Interviewer: What is the target, and where is its site?

Designer: It is a bacterial plasmid stabilization system protein, and the site is a mostly helical surface with adjoining loop and strand residues. All structures and binding effects here are computed, not measured.

Interviewer: The target sequence is MSHMFALRFAKSAAKGLARMPQGTARRMLGELKTIAADPAAYRGDWKPLQGSPFWRLRVGDWRAICEVQRGELVLLVVKVAPRGDVYK

The starting antibody Fv is VH: QVQLQQSGPRLVRPSQTLSLTCAISGDSISASYVVWSWIRQSPSRGLEWLGRTIVFSSGSNDYAVSVKSRITVNPDTSRNQFTLQLNSVTPEDTALYYCARFPIENPDKPIWGQGTLVTVSS VL: QSALTQPASVSGSPGQSITISCTGTSSDIGEYNDVSWYQQHPDKAPKVLLYEVSKRASGVSSRFSGSKSGNTASLTISGLQAEDQADYHCSSYNTNHERVFGGGTKLTVL

Folding the sequences together gives this model.
Amino acid sequence: MSHMFALRFAKSAAKGLARMPQGTARRMLGELKTIAADPAAYRGDWKPLQGSPFWRLRVGDWRAICEVQRGELVLLVVKVAPRGDVYK
Amino acid sequence: QVQLQQSGPRLVRPSQTLSLTCAISGDSISASYVVWSWIRQSPSRGLEWLGRTIVFSSGSNDYAVSVKSRITVNPDTSRNQFTLQLNSVTPEDTALYYCARFPIENPDKPIWGQGTLVTVSS
Amino acid sequence: QSALTQPASVSGSPGQSITISCTGTSSDIGEYNDVSWYQQHPDKAPKVLLYEVSKRASGVSSRFSGSKSGNTASLTISGLQAEDQADYHCSSYNTNHERVFGGGTKLTVL
């Protein structure tokens, strides 16, 4: 609980959020805000991606790829996409 | 309180461009996690989503496939408004046009403009 | 041609229950659980009643309920009242990232 992160969206991630079904977007945004406020307490489907600074949040069939910028205290959402598309 | 005030012509001739403006008061068009949309309503097709714009995080637009080749939605942050342009209109574009604010965090609290009836005829 | 099919009209007497169906393809309605229902009185913009299939918007009576099974969503109005006479529209998100609507249903309260 010692660190609070500012939540930011890259352009492509903001587009992904706007393209989601509204209820799923609301859930995704809520989970991301919870992660940013207290990452150590978060209990959802949030995993580091090996060999990178990136993390993946999963909400239903949708994924958010995030970069945890610890020096800046920023949680940057880099991409939001459905399961087959997140790596494109 | 947030209000959307629409303006624009009510009669447009076939092949011309339909242009409507949605002015926002009580909120910023740059508000985070808000989707700004155009929707139209006709007796034959009911409600029909046309497109959306977001302004936060450098912005982006999406348009319905049915109108994608003819539509542009333009946010104007300096005037706190957004516009619809629909090119090459036909009488089938005659409809009641709405702008709308869809907050991602509060899906039970959309705000709609008052509506603008646009007739496309000679 | 609306992406979602609703009956053009339904009617009922005060105190009865009625159900309005909303059917589409798996792409248009079946894939996601993000169905909304709107009530529209004459000369007014649509007002959201339900979102995410079954959640009631703030201030909406518990007489309004929603469900979805496969490619069909339903709005049920119990204890029908005169002020329920209006047009009702279903809406969903499809796999092409568009919001789609039904053709609308006119409810007449006899």

How are residues labelled?

Designer: Sequentially along each chain, with H: and L: marking the binder's heavy and light chains and no prefix for the target. Each variant makes one replacement in the reference, the best design so far, and only improvements carry forward.

Interviewer: Is it true that L:Y93I would leave binding unaffected?

Designer: No, predicted binding drops sharply. In CDR-L3, L:Tyr93 lies against Met20, Pro21 and Gln22. Isoleucine yields no reliable pose, perhaps because it cannot cover this turn as a broad ring does.

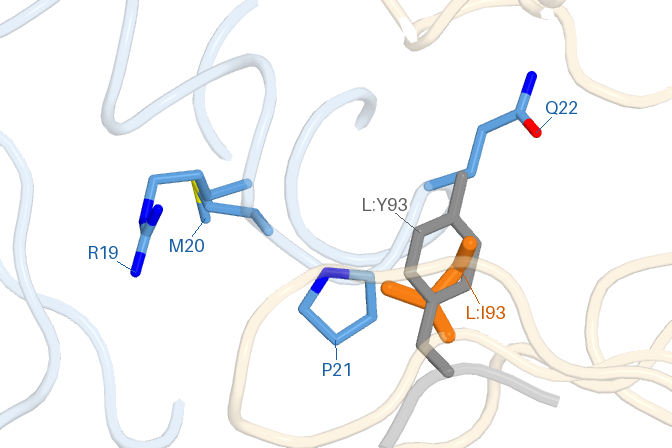
L:Y93I overlaid on the reference pose, with the old side chain gray, the new orange, and target Arg19 to Gln22 blue. Here and below, any dashes link polar atoms that lie close in one sampled model; the text goes by what most predictions agree on, which may be fewer bonds.

Interviewer: Does H:F56W leave binding unchanged?

Designer: No, modelled binding goes up, and this becomes the reference. In CDR-H2, phenylalanine meets only Ala14, while tryptophan also reaches Phe9 and Leu17. That wider hydrophobic coverage apparently outweighs losing H:Tyr33's contact with Leu17 and H:Pro103's backbone hydrogen bond to Gln22.

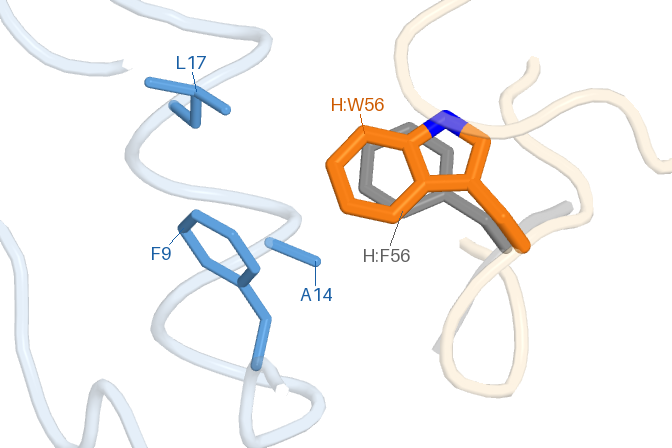
H:F56W beside Phe9, Ala14 and Leu17.

Interviewer: Is H:P107G likely to gain or lose affinity?

Designer: It is predicted to lose a great deal. H:Pro107, in CDR-H3, rests on Gln22 and Arg26, and the glycine variant cannot be placed with confidence. Proline probably supplies both packing surface and loop stiffness.

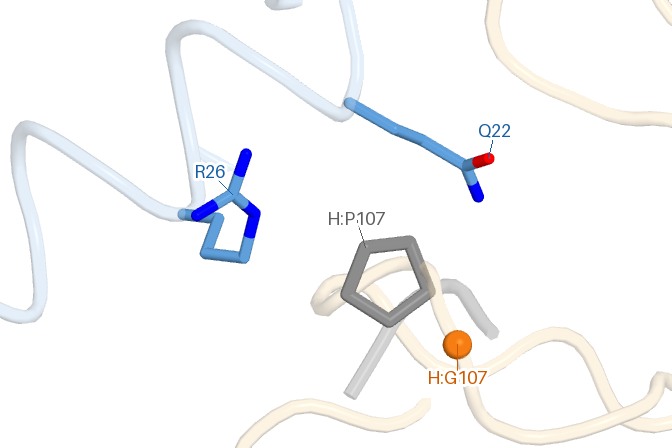
H:P107G with Gln22 and Arg26.

Interviewer: Is H:S58G likely to hurt the interaction?

Designer: No, it is predicted to help, and it joins the reference. The CDR-H2 serine leans on Lys11, which glycine only grazes. The contacts don't explain the gain, though glycine may let the loop turn more easily.

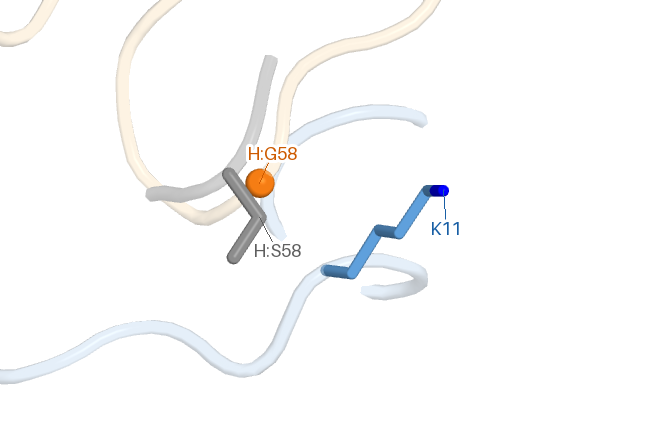
H:S58G next to Lys11.

Interviewer: Tell me what L:K55Q does to affinity.

Designer: It leaves computed affinity about the same, so lysine stays. In CDR-L2, L:Lys55 sits near the similarly positive Arg26, while glutamine makes no lasting contact. The backbones of H:Asn61 and H:Pro103 gain hydrogen bonds to Lys15 and Gln22, without clear benefit.

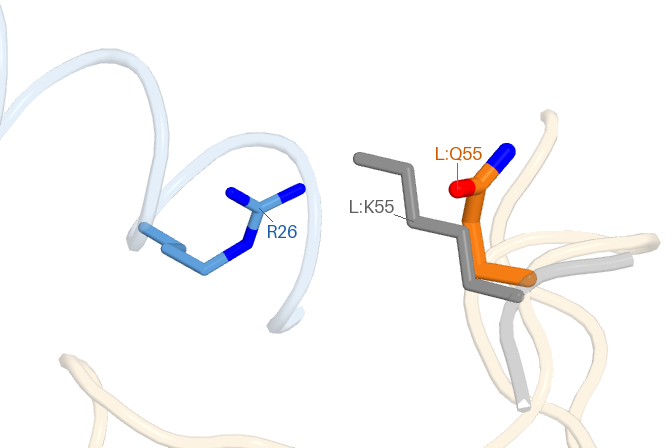
L:K55Q near Arg26.

Interviewer: Is binding worse or better with H:P107D?

Designer: Far worse, by prediction. Aspartate keeps neither proline contact and forms no salt bridge with Arg26. H:Trp56 loses Leu17, L:Asp34 loses its bond to Gln22, and L:Tyr32 trades Pro21 for Pro82. New contacts, including a salt bridge from L:Glu31 to Arg83, don't compensate. Again, proline's shape seems to matter.

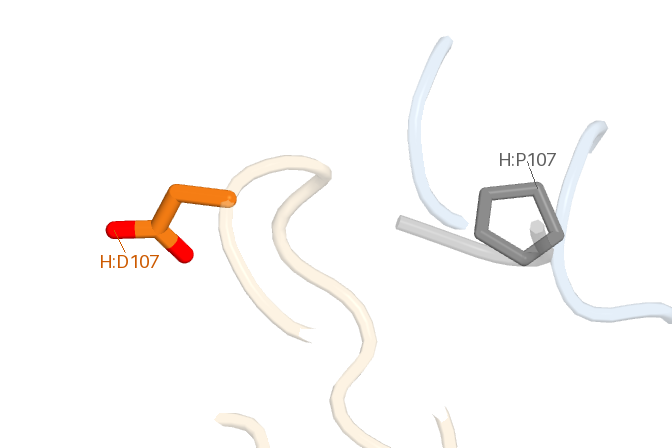
H:P107D, with the earlier binder overlaid on the new pose.

Interviewer: Is it true that L:H97Q would leave binding unaffected?

Designer: No, binding is expected to drop. In CDR-L3, L:His97 presses against Arg19 and hydrogen-bonds to its backbone. Glutamine still touches and bonds to Arg19, and adds Trp62, so the contacts offer no clear explanation. A flat ring may fit better against arginine.

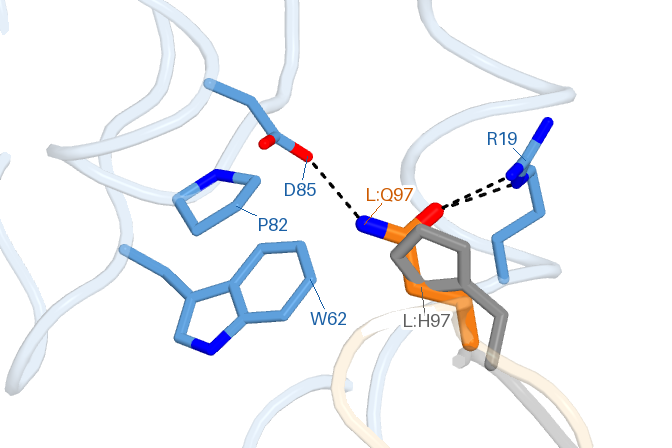
L:H97Q among Arg19, Trp62, Pro82 and Asp85.

Interviewer: Does L:D34S leave binding unchanged?

Designer: No, predicted binding falls steeply. L:Asp34, in CDR-L1, contacts Pro21 and Gln22 and hydrogen-bonds to the backbone of Gln22 and Gly23. A carboxylate suits the exposed amides at a helix's start. Serine, uncharged and probably too short, gives no dependable pose.

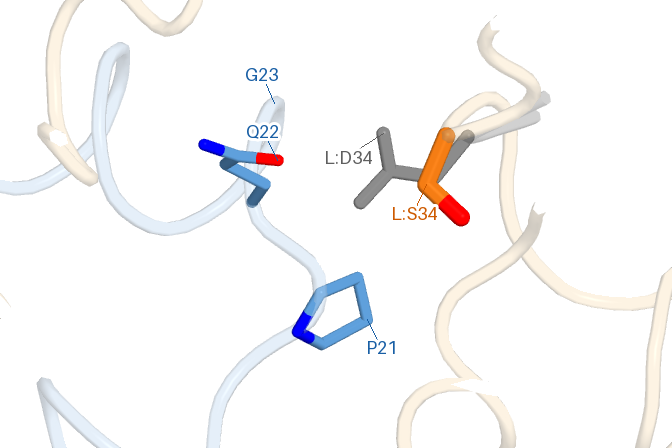
L:D34S overlaid on the reference pose, with Pro21, Gln22 and Gly23.

Interviewer: Assess whether H:Y33M is likely to gain or lose affinity.

Designer: A large loss is predicted. At this CDR-H1 position, both side chains touch Phe9, Leu29 and Lys33. With methionine, however, H:Trp56 loses Leu17, while L:His97 picks up Trp62. The rigid ring may organize the hydrophobic patch better than a flexible chain.

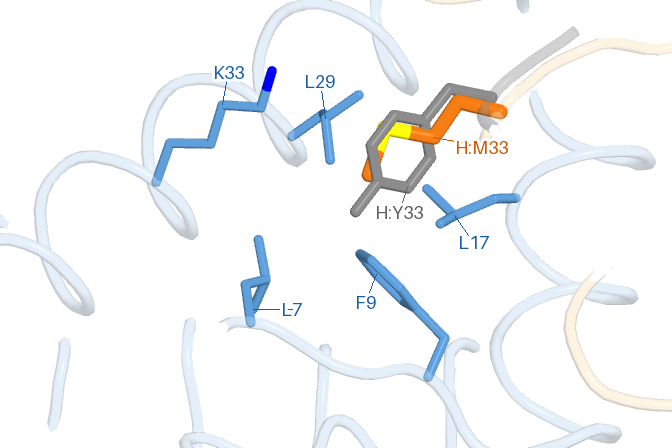
H:Y33M with Phe9, Leu17, Leu29 and Lys33.

Interviewer: Would H:W56I hurt the interaction?

Designer: Yes, the modelled interaction weakens. Isoleucine keeps Ala14 but gives up Phe9 and Leu17, and neighbouring H:Ser57 moves its packing from Phe9 to Lys11. Hydrophobicity without reach appears insufficient.

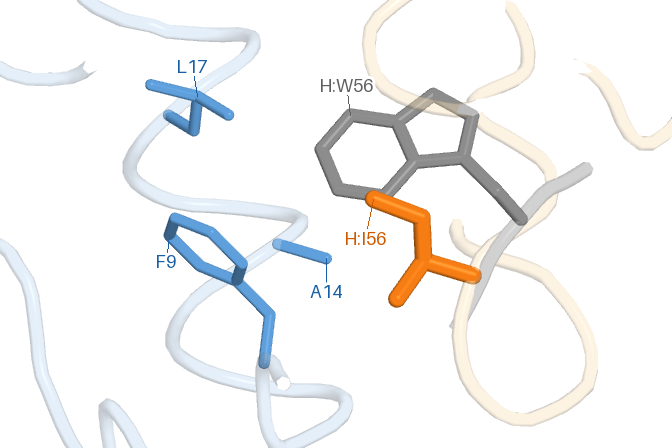
H:W56I beside Phe9, Ala14 and Leu17.

Interviewer: What does H:S57G do to affinity?

Designer: It raises predicted affinity and enters the reference. Serine contacts Phe9 and hydrogen-bonds to its backbone, whereas glycine merely brushes Phe9, Ala10, Lys11 and Ala14. Relief of crowding or backbone strain in CDR-H2 may be worth more than that bond.

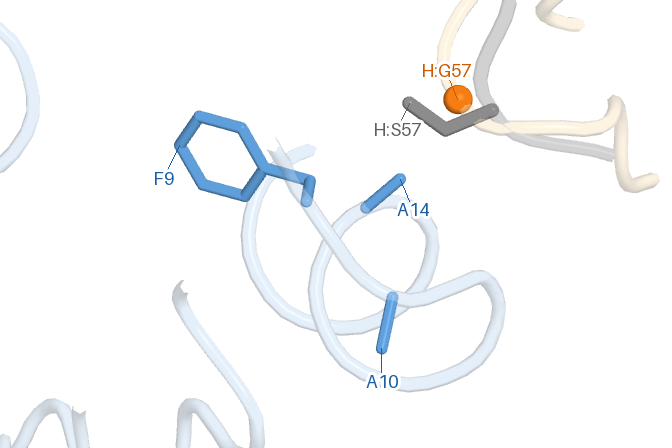
H:S57G near Phe9, Ala10 and Ala14.

Interviewer: Is binding worse or better with H:G59W?

Designer: Much worse in the predictions. Glycine skims Lys11, and tryptophan finds no stable partner. Although contacts appear elsewhere, H:Ile54 loses Ala14 and Ala18, and H:Ser60 loses Lys15, suggesting that the bulk distorts CDR-H2.

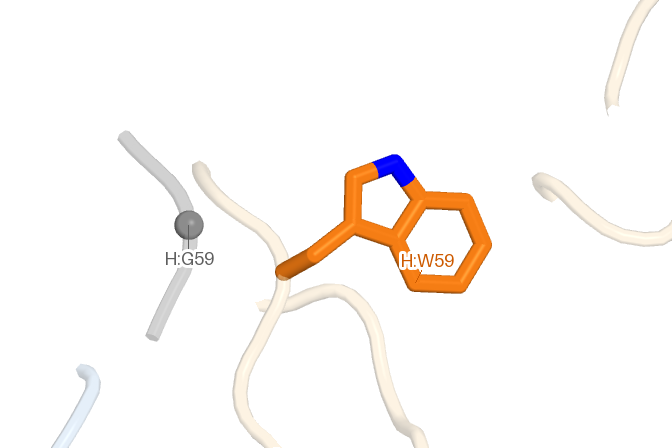
H:G59W, with no target residue near enough to show.

Interviewer: Is it true that H:G57N would leave binding unaffected?

Designer: No, computed binding drops greatly. In place of glycine's light touches, asparagine meets Ala14 and hydrogen-bonds to the Ala10 backbone. As with serine, a side chain here seems to cost more than its bond returns.

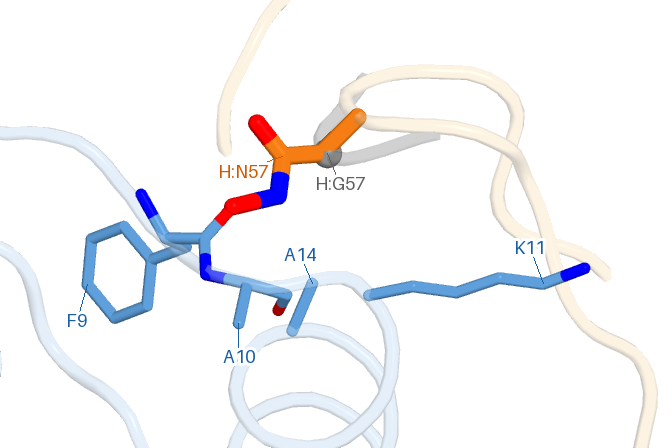
H:G57N with Phe9, Ala10, Lys11 and Ala14.

Interviewer: Does H:W56F leave binding unchanged?

Designer: No, predicted binding goes down. Phenylalanine now holds Ala14 and Leu17, and H:Tyr33 regains Leu17, but the smaller ring misses Phe9. Of the three residues tried here, only tryptophan reaches it, which may explain its advantage.

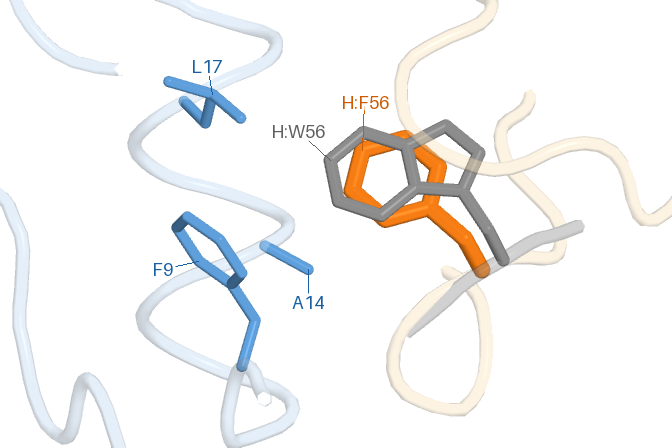
H:W56F beside Phe9, Ala14 and Leu17.

Interviewer: Is L:D34T likely to gain or lose affinity?

Designer: It is expected to lose heavily. Threonine retains only Pro21, both backbone hydrogen bonds disappear, and the binder shifts on the target. Together with serine, this suggests that a small hydroxyl cannot stand in for the carboxylate.

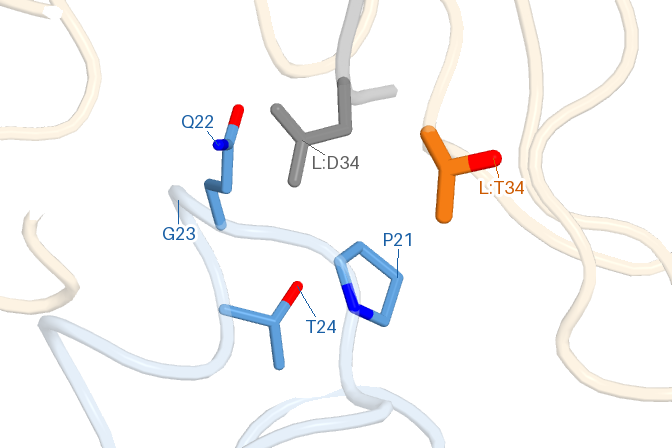
L:D34T with Pro21, Gln22, Gly23 and Thr24.

Interviewer: Is L:H97F likely to hurt the interaction?

Designer: No, the predicted interaction stays about the same, and histidine remains. In this reference it simply rests on Arg19. Phenylalanine does too, adding Trp62 and Pro82 to no evident advantage. That fits a preference for a ring over glutamine.

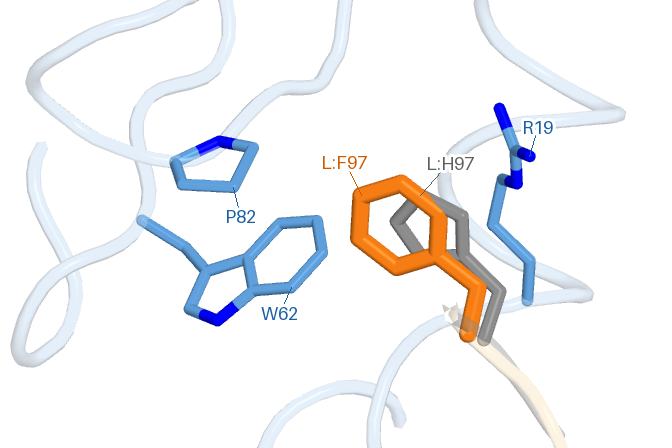
L:H97F among Arg19, Trp62 and Pro82.

Interviewer: Tell me what H:I54V does to affinity.

Designer: It lowers modelled affinity. In CDR-H2, H:Ile54 covers Ala14 and Ala18, while valine, one carbon smaller, scarcely reaches Ala18. Alanines protrude so little that the binder probably has to supply the length.

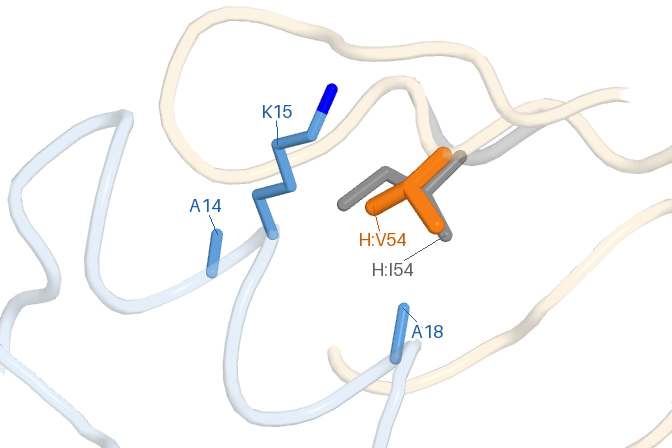
H:I54V near Ala14, Lys15 and Ala18.

Interviewer: Which design ranks highest overall?

Designer: H:F56W+H:S57G+H:S58G, which is predicted to bind far better than the start and has a confidently modelled interface. Its sequence is VH: QVQLQQSGPRLVRPSQTLSLTCAISGDSISASYVVWSWIRQSPSRGLEWLGRTIVWGGGSNDYAVSVKSRITVNPDTSRNQFTLQLNSVTPEDTALYYCARFPIENPDKPIWGQGTLVTVSS VL: QSALTQPASVSGSPGQSITISCTGTSSDIGEYNDVSWYQQHPDKAPKVLLYEVSKRASGVSSRFSGSKSGNTASLTISGLQAEDQADYHCSSYNTNHERVFGGGTKLTVL

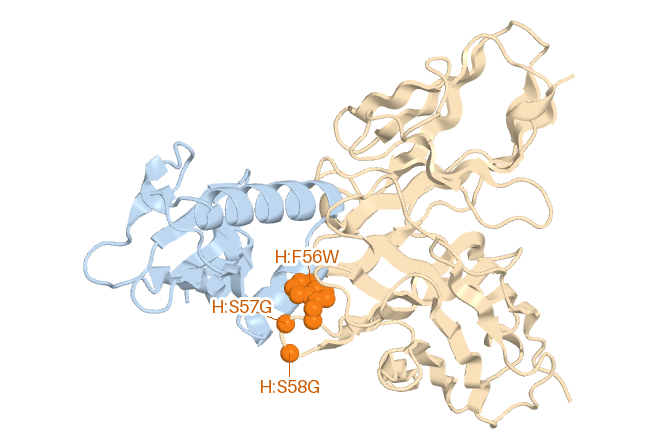
The final complex, target pale blue and binder pale orange, with H:F56W+H:S57G+H:S58G as orange spheres.

Interviewer: What does this target want from a binder?

Designer: The predictions favor large side chains over the hydrophobic face formed by Phe9, Ala14, Leu17, Ala18 and Leu29: aromatic H:Tyr33 and H:Trp56, and aliphatic H:Ile54. From Met20 to Arg26, they favor the ring of L:Tyr93, the carboxylate of L:Asp34 and the rigidity of H:Pro107. Glycine is preferred at H:57 to H:59, and histidine or phenylalanine at L:97, while L:55 accepts lysine or glutamine.

The modelled interface also includes packing by H:Ile104 and salt bridges from H:Asp62 to Lys15 and Arg19, H:Glu105 to Lys33, and L:Glu52 to Arg26, though no variant tests these.

The predictions argue against shrinking the packing residues, replacing the proline or L:Asp34, and adding side chains to the glycine turn, even ones that offer a hydrogen bond.